# Mutating a minibinder against a HigA antidote protein

The starting design is an 84-residue minibinder that rests its first helix along a bacterial HigA family addiction module antidote protein, supported by its second helix.

Target sequence: MFRRAVHPGEILQGELAELDVTPTEFARQVDVPPNRVSQIIAGKRSVTSDTALRFGHWFGVDPQFWLNLQAQFDLAAAEESVGAAVRALPTAPNLS

Starting design: MSEEERRRRIRIAYNLALAQLAYRRSRVMSAVKKGEKVSSSDVSLLRNLYKSFKKFAEENKDEPRVQRLLKLIKELLELAEANS

A model of the two together, with the target as the first chain:
Amino acid sequence: MFRRAVHPGEILQGELAELDVTPTEFARQVDVPPNRVSQIIAGKRSVTSDTALRFGHWFGVDPQFWLNLQAQFDLAAAEESVGAAVRALPTAPNLS
Amino acid sequence: MSEEERRRRIRIAYNLALAQLAYRRSRVMSAVKKGEKVSSSDVSLLRNLYKSFKKFAEENKDEPRVQRLLKLIKELLELAEANS
């Protein structure tokens, strides 16, 4: 039984709470619309490359940490949705 | 950089990596328990996690929880590779 993959928004929410920074103030400081941050925290919007650069800069960590967690969440969701169907498809043939 | 800023950077990097490890571990342990091969994508994603966190850990050698998490990632990667 797999554990559920964590959306980056859960990590963001926890870190902002630790710093006592509201999502609205955070959005202002990273120059994005406030609803983008609220949607990411709710798990309804992905952390894109642009967003990962802004979060990475603000938090002082490599943007790749944010992107890697997002990629993991996306793959987990896709596996749950279409994984069985995809596994039934062929792989590249060894025809020679 | 202030000590407070350094501790904050360590906390967030740790939490992002731990979230990745926890999910990946559940997939690897499930495959091993069932006697199935660990998928190539699970191994590749673990290698990427190890590579990125190792660099961070080398910059923070005096942080016990960072070193401990690096060890856990390495051990899981070794298990995954042995069963791939």

Binder I12 and L16 meet a hydrophobic patch formed by target I11, F59, V61, F65 and W66. To one side, binder R11 pairs with target E15; to the other, binder Y23 and S26 lie against the target's N-terminal loop.

All structures and outcomes here come from computation, and none from experiment. Each design mutates the incumbent, the best design so far, and is compared with it. Mutations always refer to the binder.

## L16A

L16A is predicted to be strongly deleterious. Leucine packs against target I11, F65 and W66, whereas the alanine design has no reliable pose. A methyl group probably leaves this hydrophobic site underfilled.

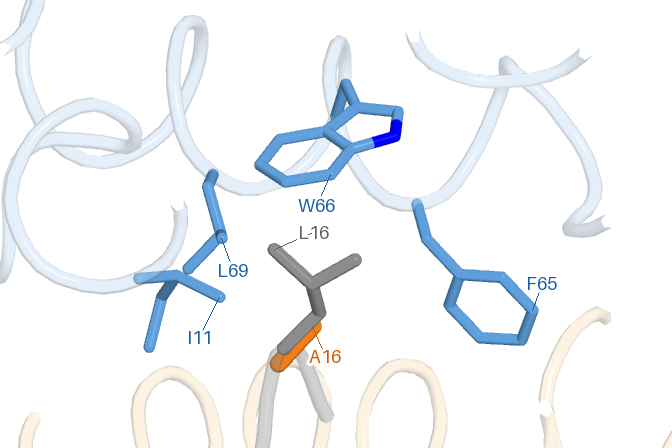
L16A beside target I11, F65, W66 and L69, with the old side chain gray, the new one orange and target residues blue. Only one of the repeated predictions is pictured each time, with dashes for its possible hydrogen bonds; a bond that most other predictions lack is treated as absent in the text.

## A22E

The prediction for A22E is neutral. Alanine only grazes target R3, while glutamate forms a salt bridge with it; elsewhere, binder I12 loses target W66. An exposed ion pair may gain little over contact with water. The incumbent stays.

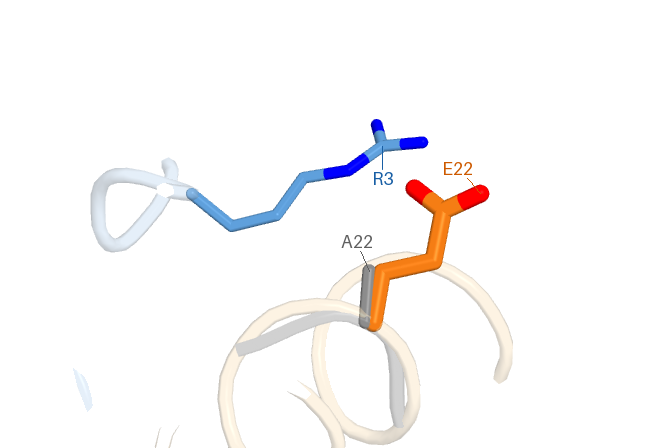
A22E beside target R3.

## L45F

L45F is predicted to be highly deleterious. The second-helix leucine rests on target L75, and with phenylalanine no dependable pose emerges. The rigid ring may be too bulky here.

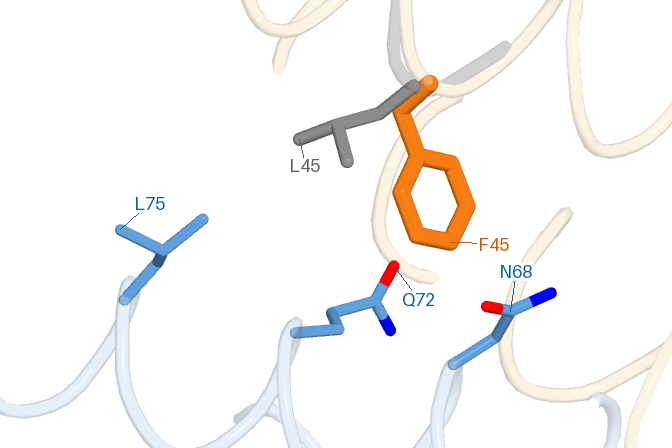
L45F laid onto the earlier pose, near target N68, Q72 and L75.

## R8T, R11Y, A13I and S30T

Together, R8T, R11Y, A13I and S30T are predicted to be severely deleterious. In the incumbent, R8 touches target L19, R11 target E15 and E18, A13 target F65, and S30 target F2. The variant cannot be placed confidently. Losing the R11 salt bridge and crowding position 13 are plausible but inseparable causes.

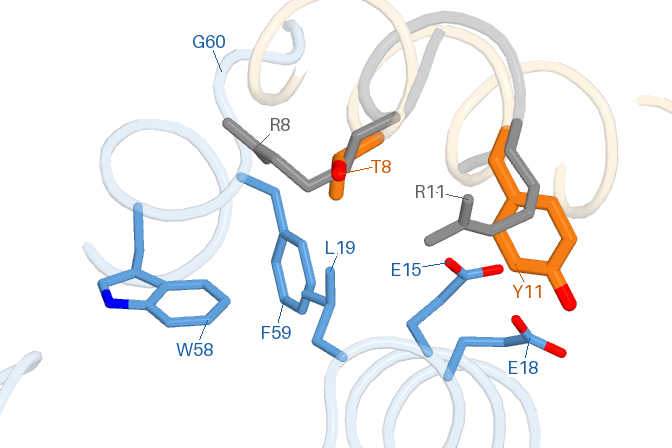
R11Y and R8T laid onto the earlier pose, near target E15, E18, L19 and F59.

## L16Y and R24N

The prediction for L16Y with R24N is strongly deleterious. The incumbent's L16 sits in the hydrophobic patch and its R24 hydrogen-bonds to target Q72; the variant's pose is uncertain. Either the larger tyrosine or the shorter asparagine could be responsible.

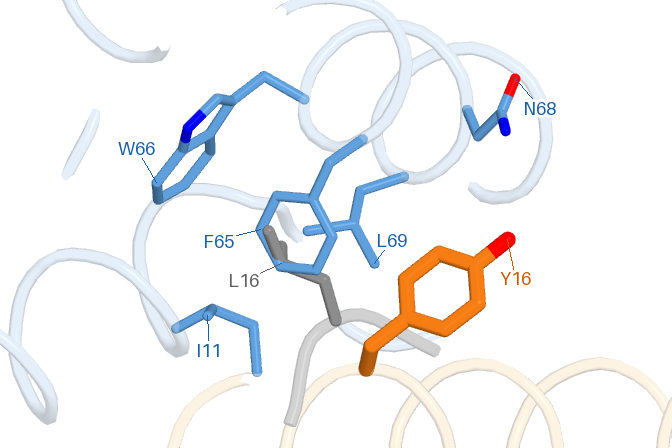
L16Y among target I11, F65, W66, N68 and L69.

## R8Y and S26A

R8Y with S26A is predicted to be highly deleterious. R8 packs against target L19, while S26 touches target F2 and hydrogen-bonds to the backbone of target R3. Alanine lacks serine's hydroxyl, but without a trustworthy pose neither mutation can be singled out.

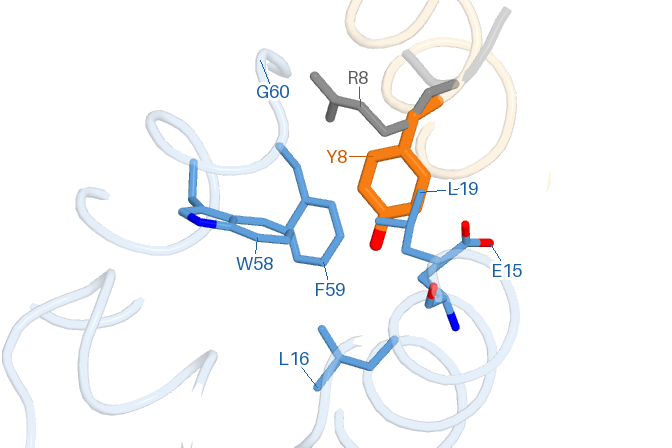
R8Y laid onto the earlier pose, near target E15, L19, W58 and F59.

## N15R, A22E, S26D and L49A

Combining N15R, A22E, S26D and L49A is predicted to be beneficial. Where asparagine hydrogen-bonds to target E15, arginine forms salt bridges with target E15 and E18, a natural match for this acidic edge. Binder E22 pairs with target R3, D26 keeps the bond to its backbone, and A49 grazes target N68. Arginine is an appealing explanation, though not isolated. All four mutations enter the incumbent.

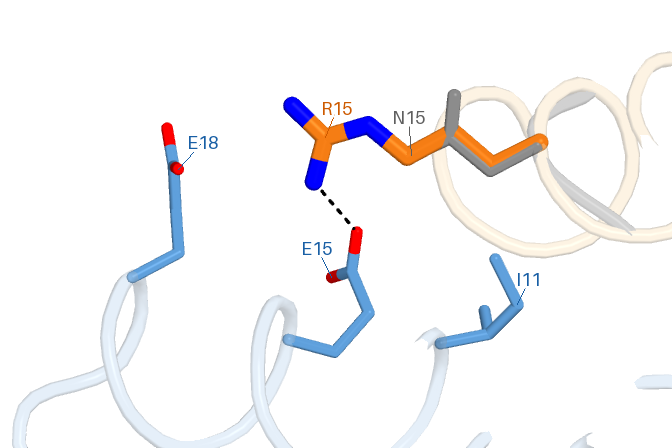
N15R beside target I11, E15 and E18.

## E22K and D26S

E22K with D26S is predicted to be neutral. Lysine replaces the salt bridge to target R3 with a nearby like charge, and serine keeps the backbone hydrogen bond. The acids therefore seem dispensable, pointing to N15R or L49A for the previous gain. The incumbent stands.

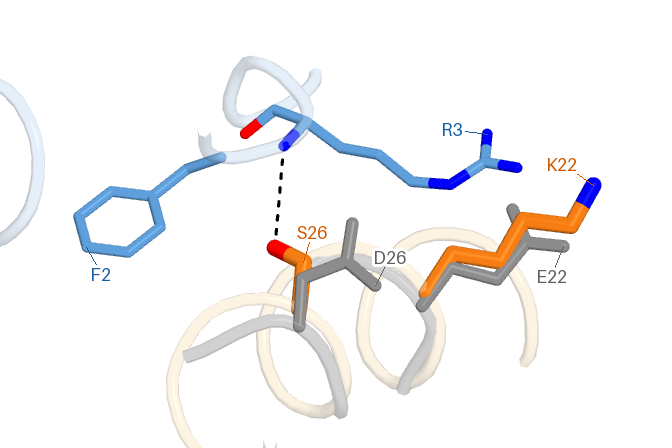
D26S and E22K beside target F2 and R3.

## N48A and F53L

The pair N48A and F53L is predicted to be beneficial. N48 only brushes target N68, whereas A48 hydrogen-bonds to it through the backbone. Leucine keeps phenylalanine's contact with target F65, which binder S52 now also touches. Smaller side chains may let the second helix settle closer, though their contributions cannot be separated. Both are carried forward.

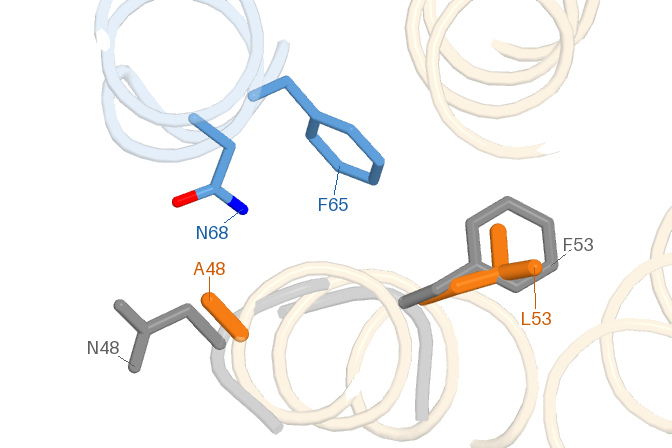
F53L and N48A beside target F65 and N68.

## R15E and Q20R

R15E with Q20R is predicted to be severely deleterious. The incumbent's R15 pairs with target E15 and E18, and its Q20 fits against target N68, L69 and Q72. No convincing pose remains. Repulsion between glutamates, crowding by the new arginine, or both could explain this.

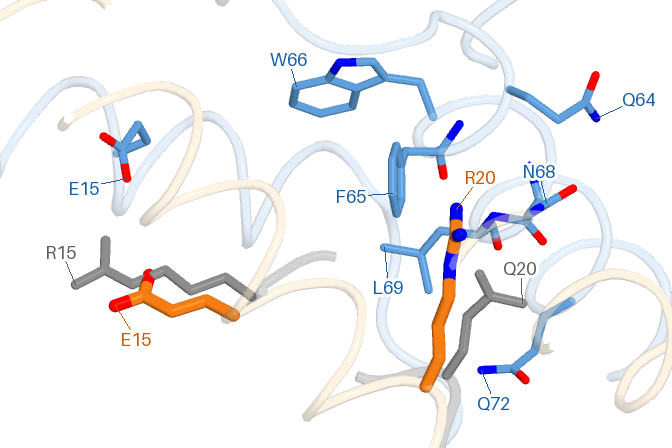
Q20R and R15E laid onto the earlier pose, near target E15, N68, L69 and Q72.

## R24L

On its own, R24L is predicted to be beneficial. Leucine still packs against target Q72 but gives up arginine's hydrogen bond. Binder Q20 now bonds to target Q72 instead, while losing target L69. A compact, helix-friendly side chain may give that glutamine pair room. This design becomes the incumbent.

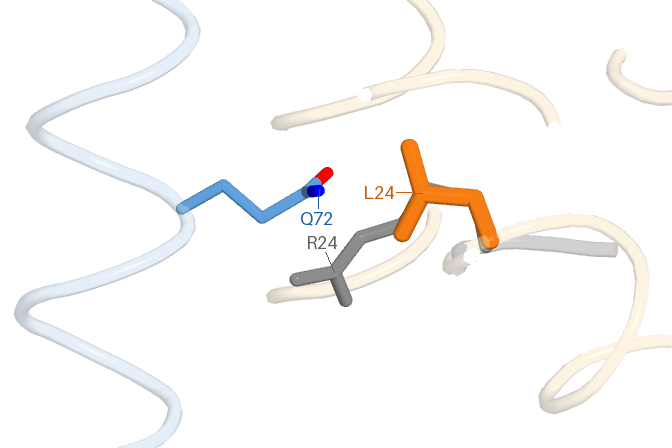
R24L beside target Q72.

## A13L and L24F

The prediction for A13L with L24F is strongly deleterious. L13 adds target V61 to alanine's contact with target F65, and F24 stays on target Q72. However, binder I12 loses target V61, binder A48 loses its bond to target N68, and binder Q20's bond to target Q72 becomes a backbone one. Extra bulk at either position may disturb the fit.

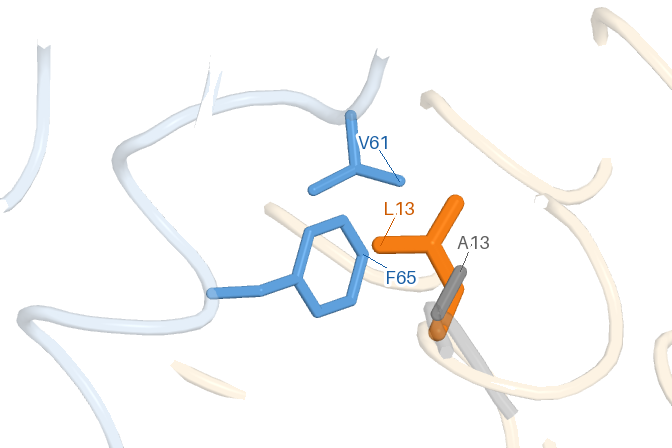
A13L beside target V61 and F65.

## R15P

R15P is predicted to be deleterious. Proline touches target I11 but gives up the salt bridges to target E15 and E18, and binder R8 leaves target L19. Proline also strains helices, so charge loss may be only part of the cost.

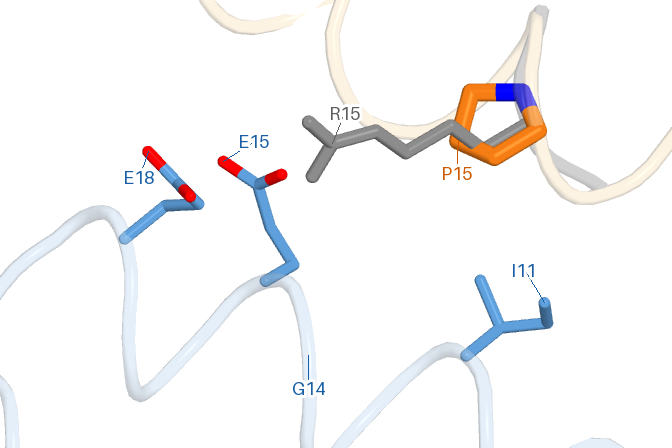
R15P near target I11, G14, E15 and E18.

## L16Y

By itself, L16Y is predicted to be highly deleterious. Leucine's packing on target I11, F65 and W66 gives way to an unreliable pose, so tyrosine does not need R24N to do harm. With alanine also poor, the site appears to need a medium-sized nonpolar side chain.

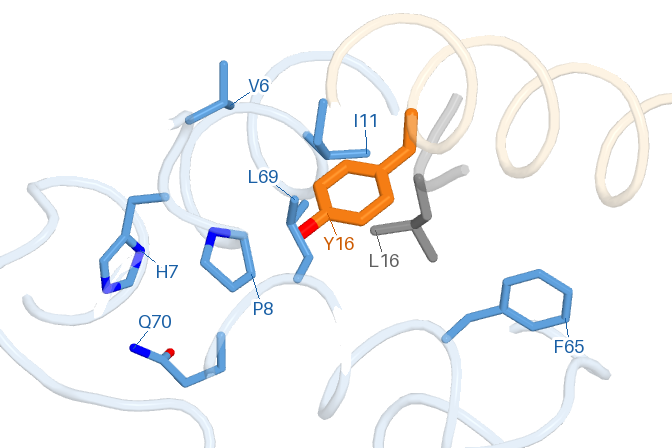
L16Y laid onto the earlier pose, near target V6, I11, F65 and L69.

## R9A and E22R

R9A with E22R is predicted to be neutral. R9 rests on target G60, whereas alanine only skims target F59, G60 and V61. Binder R22 trades the salt bridge with target R3 for a like-charge contact, again suggesting that charge matters little here. Neither mutation is kept.

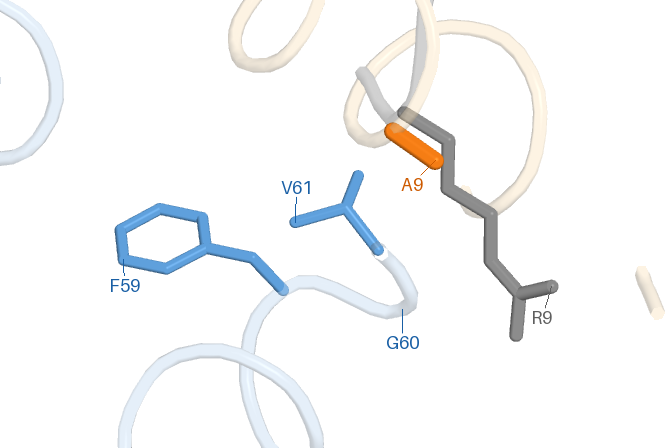
R9A near target F59, G60 and V61.

## R27I

For R27I, the prediction is neutral. Both side chains pack against target F2, so a nonpolar stretch seems sufficient, with or without charge. The incumbent keeps arginine.

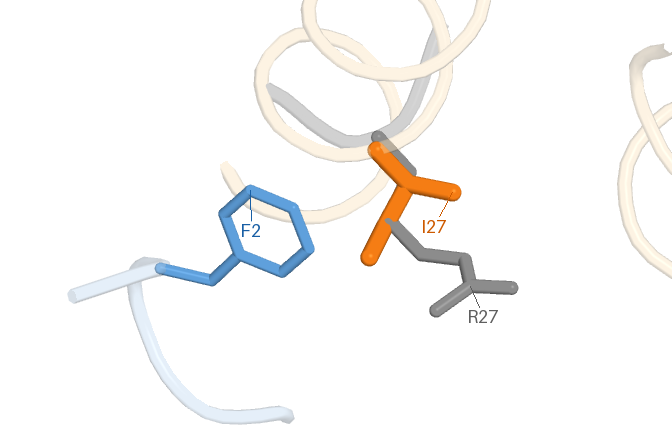
R27I beside target F2.

## I12V, D26S, L45H and S52T

Jointly, I12V, D26S, L45H and S52T are predicted to be strongly deleterious, and the pose changes. Position 12 trades target V61 and W66 for E18 and L19, while position 26 leaves the N-terminal loop. Position 45 moves from target A71, Q72 and L75 to Q64, and position 52 loses target F65 and N68. D26S was tolerated alongside E22K, so the other mutations are likelier causes.

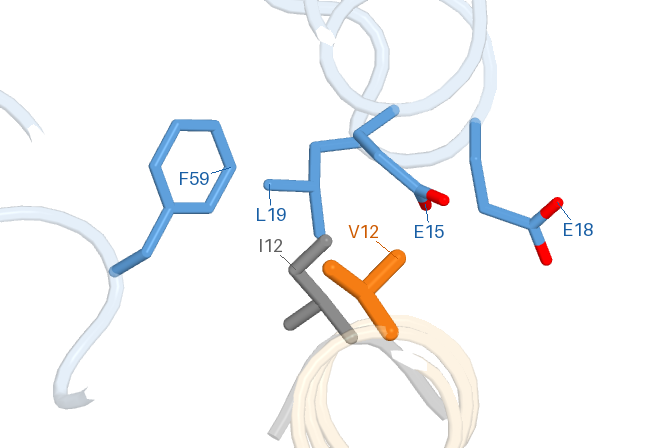
I12V near target E15, E18, L19 and F59, with the old binder laid onto the new pose.

## R9F

R9F is predicted to be deleterious. Phenylalanine packs against target F59 in place of arginine's contact with target G60, and binder A17 gains target F65. These contacts do not explain the decline, and the incumbent stays.

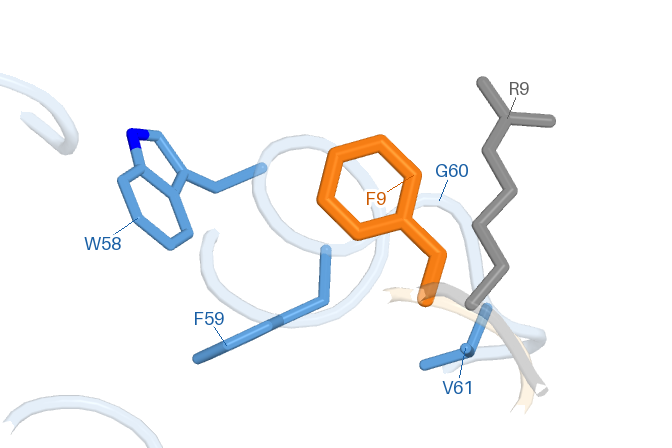
R9F near target W58, F59, G60 and V61.

## What this target wants

The best design carries N15R, A22E, R24L, S26D, N48A, L49A and F53L. It is predicted to be far better than the start, with a confidently modelled interface.

Final design: MSEEERRRRIRIAYRLALAQLEYLRDRVMSAVKKGEKVSSSDVSLLRAAYKSLKKFAEENKDEPRVQRLLKLIKELLELAEANS

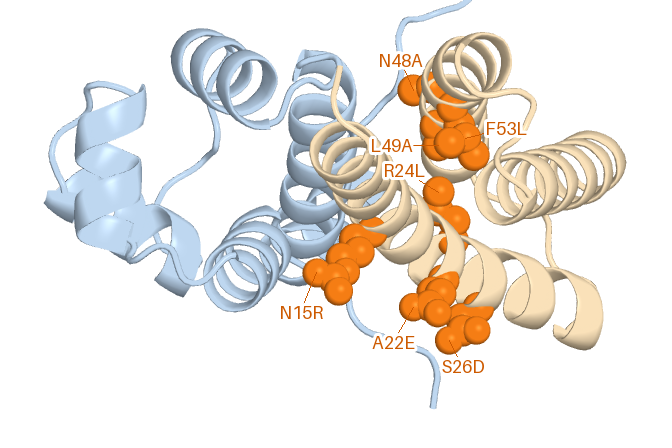
The final complex, with the target pale blue, the binder pale orange and the changed side chains as orange spheres.

The predictions favor a closely fitted aliphatic center: binder L16 against target I11, F65 and W66, with I12 beside it and L45 on target L75. At the acidic edge, they favor binder R15 facing target E15 and E18, alongside the retained R11. Near target Q72, they favor leucine at binder position 24, next to Q20. The second helix does well with the smaller A48, A49 and L53, although these were tested only in combinations.

Binder positions 22 and 27 are permissive, and 26 accepts serine or aspartate, both bonding to the backbone of target R3. The predictions argue against alanine or tyrosine at 16, phenylalanine at 9 or 45, and proline at 15. Less certainly, because other mutations came along, they also argue against an acid at 15 and extra bulk at 13.